The starting design was a 64-residue, three-helix minibinder that sat against the 4'-phosphopantetheinyl transferase Sfp from Coprococcus, mainly through its first two helices. All structures and binding changes described here came from a computational model of the interface, and none was measured.

Target sequence: MEKVKTFLADISDLLNEKNYQKIYKKVPAFRQEKADRLKHREDQAQSVGAWYLWMKIQERHKIPQDAGQSFNLSHSGKYVLCSAGVSGERVGCDIECMRKYHERLAEKYFCSSEYERIRNADEAERTEMFYRYWVLKESFLKATRKGLVMGLNTSEIQIPKQGDPFFLRQPEEIWEAYYLKEYQTDGARIAVCSTNPNFDENILDMTDIYKREMIVELKD

Starting binder: MATEQEIKNIAANVAMYFLRHGGKVDPSDKESVLALFEDKFGEPSEDLKKYLSENLPEIIKELQ

Binder helix 1 ran from the target's Leu148 to Gly151 loop, across a hydrophobic patch formed by Leu105, Tyr109 and Trp134, to Glu96. Helix 2 faced a more charged surface, including target Arg31, Arg37 and Asp94, while helix 3 rested its Leu63 against target Tyr109.

The first step was p.Met16Glu, and according to the prediction it bound about as well as the starting design. Binder Met16 had lain against target Leu105, Tyr109, Trp134 and Leu152. Glutamate kept Trp134 and reached Glu96, but brought its negative charge near target Asp94, Glu96 and Glu138. The binder shifted, losing a hydrogen bond to target Val149 and gaining one to Arg99. These contacts did not readily explain the even result, and the starting design remained the current lead.

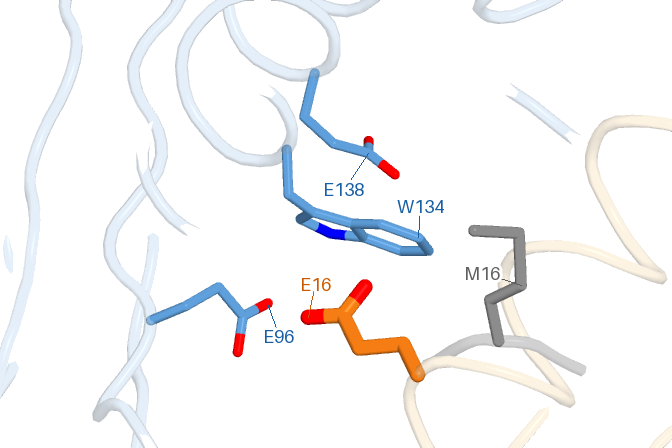
The p.Met16Glu swap, with the old binder laid onto the new pose, the old side chain in gray, the new one in orange, and target Glu96, Trp134 and Glu138 in blue. In every panel, a dashed line is a polar contact in that particular model; some don't hold up in repeat predictions, and the text doesn't count them.

With p.Ile10Gln, binding was expected to increase. Glutamine at this helix 1 position still leaned on target Leu148 and Val149, but a hydrogen bond to the backbone of Gly147 replaced the main-chain bond to Leu148. Binder Asn13 also picked up a hydrogen bond to target Glu138. An amide on a flexible stem probably suited a loop offering both hydrophobic side chains and free backbone groups. This variant became the current lead.

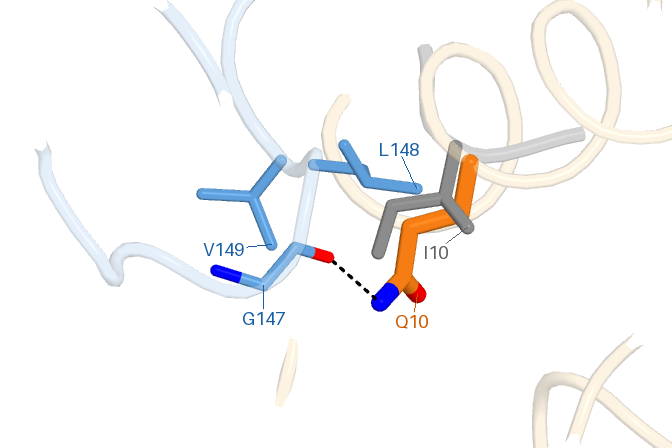
The p.Ile10Gln swap beside target Gly147, Leu148 and Val149.

The p.Asn9Asp swap reduced predicted affinity and was dropped. Binder Asn9 had hydrogen-bonded to the backbone of target Val149 and nestled against Val149, Met150 and Gly151, whereas aspartate kept only Gly151. Binder Gln10 also lost its bond to target Gly147. Aspartate has nearly the shape of asparagine but no side-chain hydrogen-bond donor, which may have been what this loop needed.

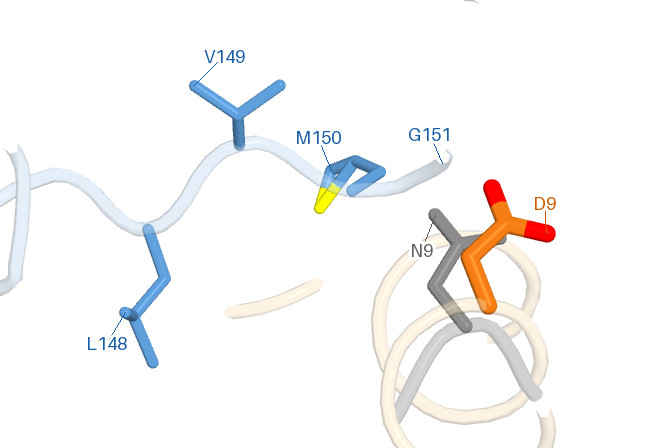
The p.Asn9Asp swap with target Leu148, Val149, Met150 and Gly151.

It seemed that p.Leu36Val left computed affinity about where it was. On helix 2, binder Leu36 had contacted target Leu38 and Asp43, and the shorter valine only grazed Leu38. That packing apparently contributed little, and the current lead kept its leucine.

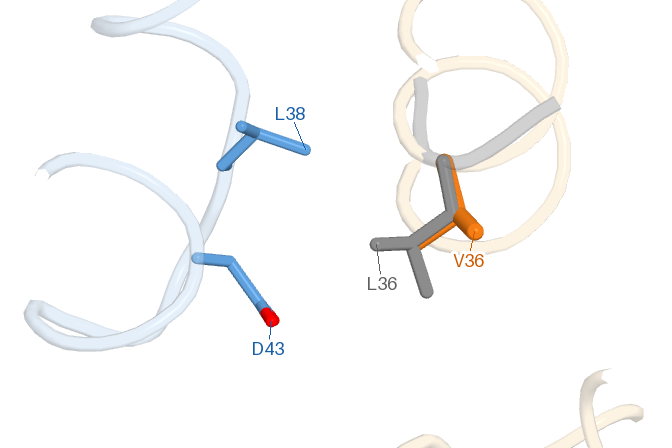
The p.Leu36Val swap near target Leu38 and Asp43.

With p.Asp39Thr in place, the target was predicted to be held more weakly. Binder Asp39, on helix 2, had formed a salt bridge with target Arg31 and hydrogen bonds with Ser47 and His75. Threonine retained only a contact with target Leu38, and binder Leu36 lost its packing too. A short, neutral side chain presumably could not serve that polar cluster as a carboxylate did, so aspartate stayed.

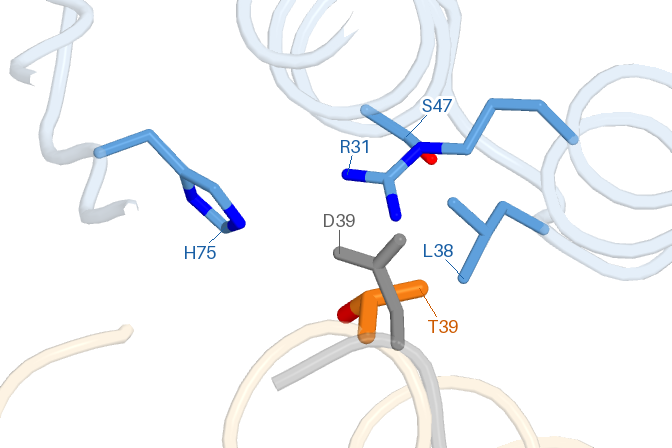
The p.Asp39Thr swap among target Arg31, Leu38, Ser47 and His75.

The modelled grip of p.Ser32Trp was no tighter or looser than that of the current lead. Serine at this helix 2 position had hardly reached target Lys39, while tryptophan spread over Leu38, Lys39 and His40. Covering more of this largely polar loop seemed to bring no net benefit, and the swap was not kept.

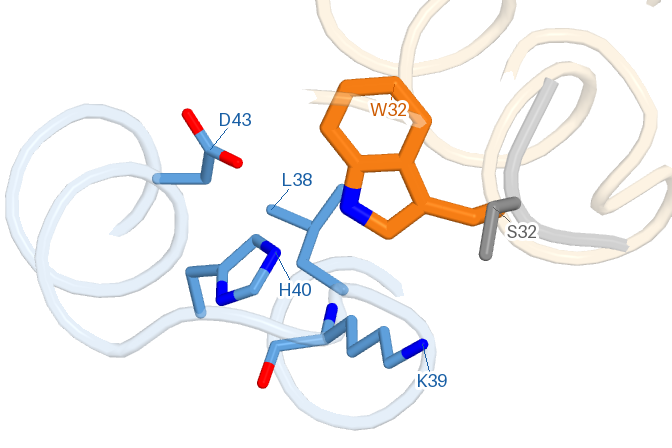
The p.Ser32Trp swap with target Leu38, Lys39, His40 and Asp43.

According to the prediction, p.Glu62Gln bound much like the current lead, which stayed unchanged. On helix 3, both glutamate and glutamine merely brushed target Arg104 and Lys108, so removing the charge probably cost little in this design.

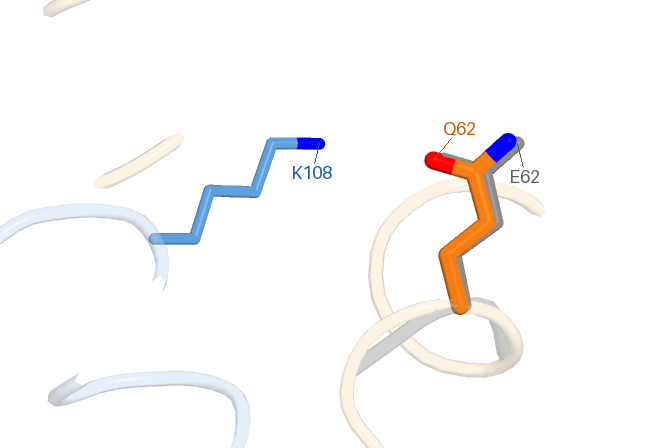
The p.Glu62Gln swap near target Lys108.

Once p.Met16Ala was introduced, binding was expected to rise. Alanine still touched target Leu105 and Trp134 but gave up Tyr109 and Leu152. Elsewhere, binder Glu62 gained a backbone hydrogen bond to target Arg104, and binder Lys40 lost its salt bridge with target Glu96. The contacts alone did not explain the gain. Since glutamate had also been tolerated, methionine's reach looked dispensable, and a small, neutral residue may have let helix 1 seat more comfortably. Ala16 joined Gln10 in the current lead.

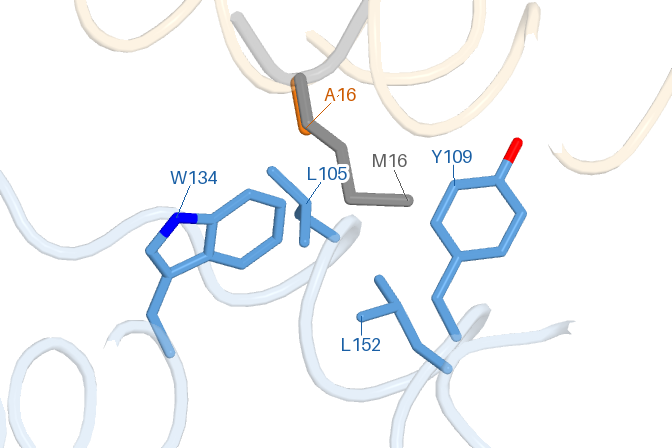
The p.Met16Ala swap facing target Leu105, Tyr109, Trp134 and Leu152.

The next step, p.His21Arg, enhanced predicted affinity and was carried forward. Near the end of helix 1, histidine's hydrogen bond to target Asp43 gave way to an arginine salt bridge with the same residue, and binder Arg20 came to rest against target Glu96. Arginine is longer and more reliably charged than histidine, which likely made it the better partner for the carboxylate.

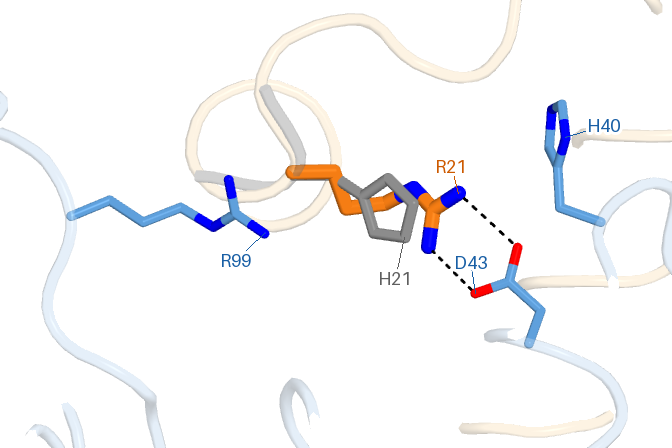
The p.His21Arg swap with target His40, Asp43 and Arg99.

It appeared that p.Asn9Val left computed affinity far lower. Valine could not make asparagine's hydrogen bond to target Val149 and only skimmed the loop. The bonds from binder Gln10 to target Gly147 and from binder Asn13 to target Glu138 went as well, and new contacts farther along the binder did not compensate. Together with the aspartate result, this suggested that the Asn9 amide anchored this end of helix 1. Asparagine was retained.

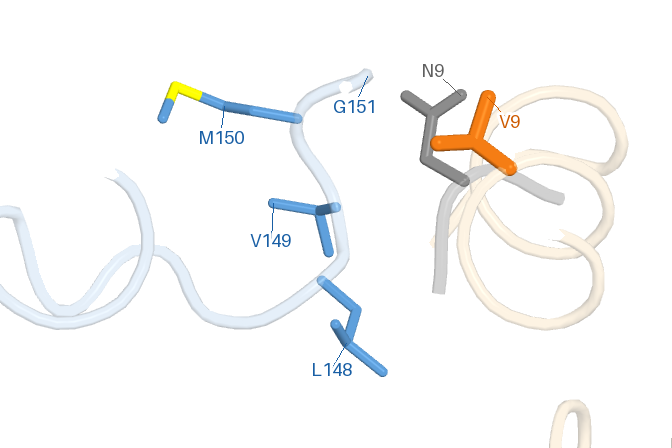
The p.Asn9Val swap alongside target Leu148, Val149, Met150 and Gly151.

Adopting p.Arg21Ala was predicted to weaken the hold on the target, so arginine stayed. Alanine lost the salt bridge to target Asp43 and made only a glancing contact with Arg99. Binder Leu19 gained a contact with target Leu105, but this was apparently no substitute for the charge pair.

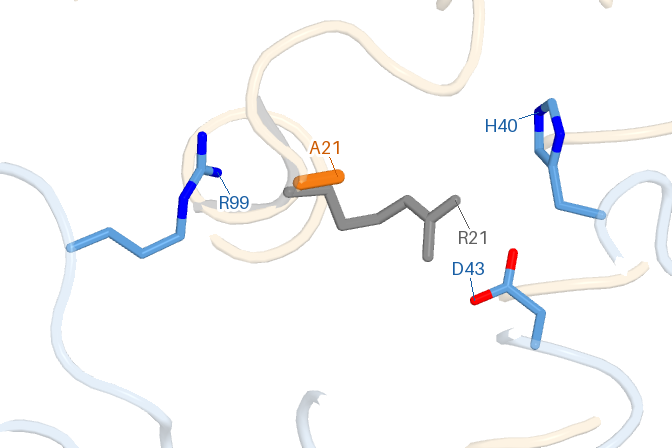
The p.Arg21Ala swap near target His40, Asp43 and Arg99.

The computed grip of p.Phe37Tyr was about the same as before. Neither ring at this helix 2 position made lasting contact with the target, so the added hydroxyl presumably had nothing there to engage. Binder Asn13 lost a contact with target Leu148 at no evident cost, and the current lead kept phenylalanine.

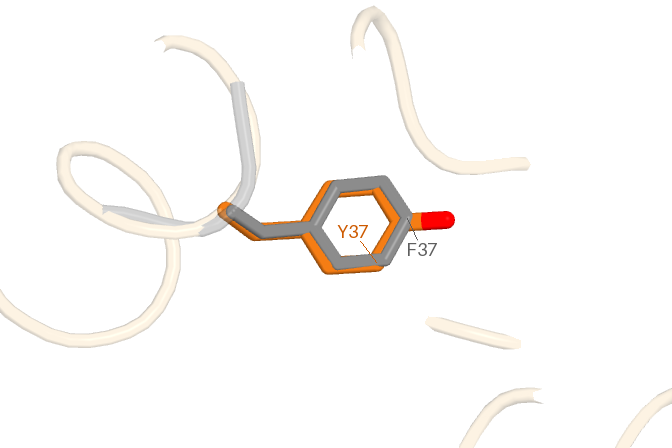
The p.Phe37Tyr swap, with no target residue close enough to be drawn.

By the model's account, p.Gln64Tyr bound worse than the current lead. The binder's terminal glutamine had scarcely met target Arg104, whereas the tyrosine residue made a backbone hydrogen bond to it. The contacts offered no explanation for the decline, and the swap was set aside.

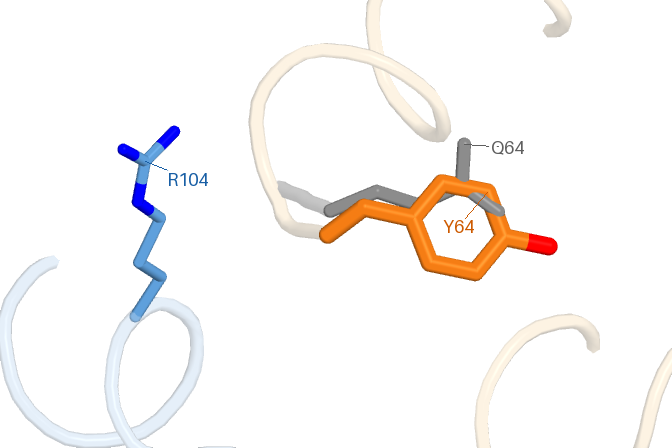
The p.Gln64Tyr swap beside target Arg104.

With p.Arg20Val, binding was expected to increase relative to the current lead. On helix 1, binder Arg20 had formed a salt bridge with target Glu96 and lain against Trp134. Valine gave up the charge pair but still touched both residues, kept the backbone hydrogen bond to target Arg99, and added Phe130 and Tyr131. Binder Asn13 traded its bond to target Glu138 for bonds to the backbone of Leu148 and Met150, and binder Leu19 settled onto target Leu105. A compact hydrophobic group probably fitted this aromatic pocket better than a long, charged one. Val20 entered the current lead.

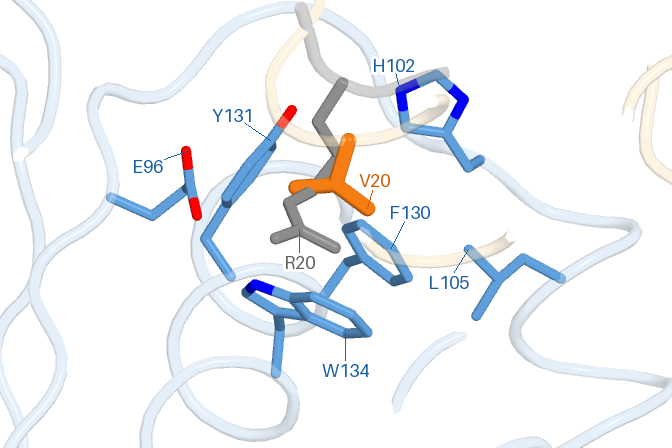
The p.Arg20Val swap among target Glu96, His102, Leu105, Phe130, Tyr131 and Trp134.

The p.Gln10His swap lowered modelled affinity and was not taken forward. Histidine lost the hydrogen bond to target Gly147 and the contact with Val149, resting on Leu148 with a main-chain bond like the one isoleucine had made. Both alternatives to glutamine thus lacked the Gly147 bond, making it a likely source of glutamine's advantage.

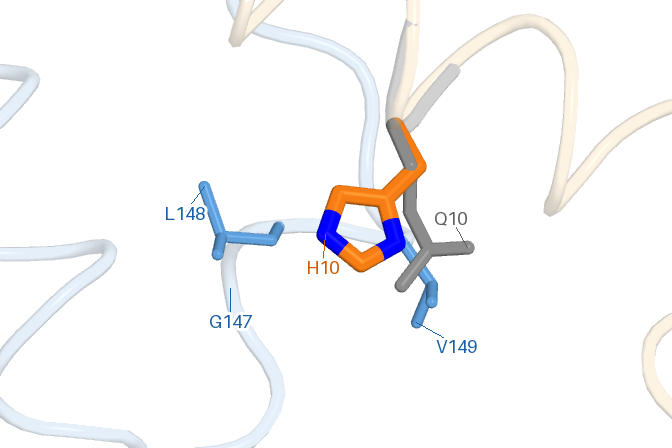
The p.Gln10His swap with target Gly147, Leu148 and Val149.

It seemed that p.Ser32Asp left predicted affinity level. Aspartate made fuller contact with target Lys39 than serine had, though without forming a salt bridge. As with tryptophan, extra contact from this position appeared to matter little, and serine stayed.

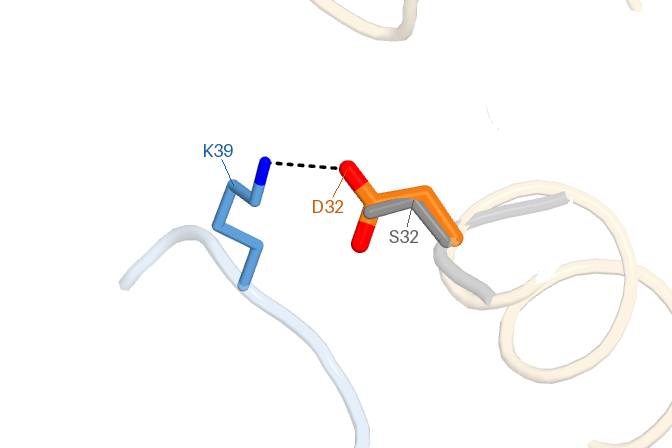
The p.Ser32Asp swap next to target Lys39.

With p.Arg21His, the target was expected to be held more weakly. Arginine had supplied the salt bridge to target Asp43 and, in this design, a backbone hydrogen bond to Arg99. Histidine instead lay against target Ser76 and Glu96, hydrogen-bonding to the latter. Like the earlier comparisons at this position, this pointed to the value of the Asp43 charge pair, and arginine was kept.

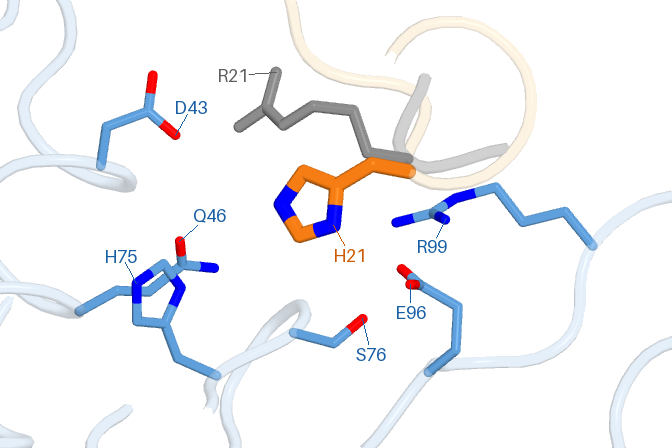
The p.Arg21His swap with target Asp43, Gln46, His75, Ser76, Glu96 and Arg99.

The best design of the series was p.Ile10Gln + p.Met16Ala + p.Arg20Val + p.His21Arg. It was predicted to bind far better than the starting design, and its interface was modelled with confidence.

Final binder: MATEQEIKNQAANVAAYFLVRGGKVDPSDKESVLALFEDKFGEPSEDLKKYLSENLPEIIKELQ

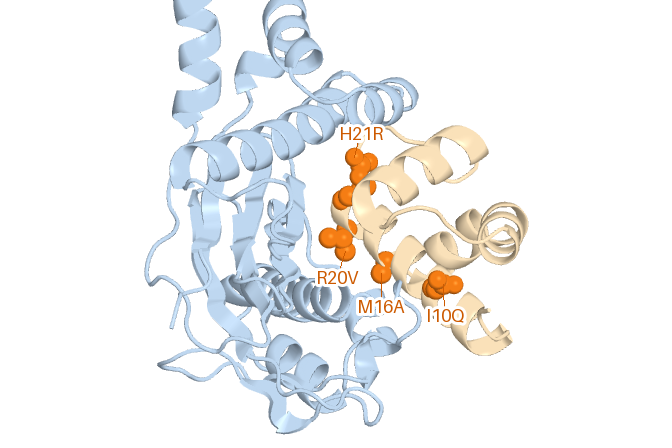
The whole final complex, with the target in pale blue, the binder in pale orange, and the side chains that differ from the start as orange spheres.

For this target, the predictions favored an interface carried mainly by binder helix 1. Against the target's Gly147 to Gly151 loop, they preferred amides able to hydrogen-bond to backbone, namely binder Asn9 and Gln10. Facing target Leu105, Phe130, Tyr131 and Trp134, they preferred small hydrophobic side chains, Ala16 and Val20, even at the price of a salt bridge. Charge was favored at binder Arg21, opposite target Asp43, and at Asp39 on helix 2, opposite target Arg31, Ser47 and His75.

Binder positions 32, 36, 37 and 62 tolerated the swaps tried without gaining from them. The predictions argued against replacing the amides at 9 and 10, above all with valine at 9, against removing the charges at 21 and 39, against the longer methionine at 16 and arginine at 20, and against tyrosine at 64.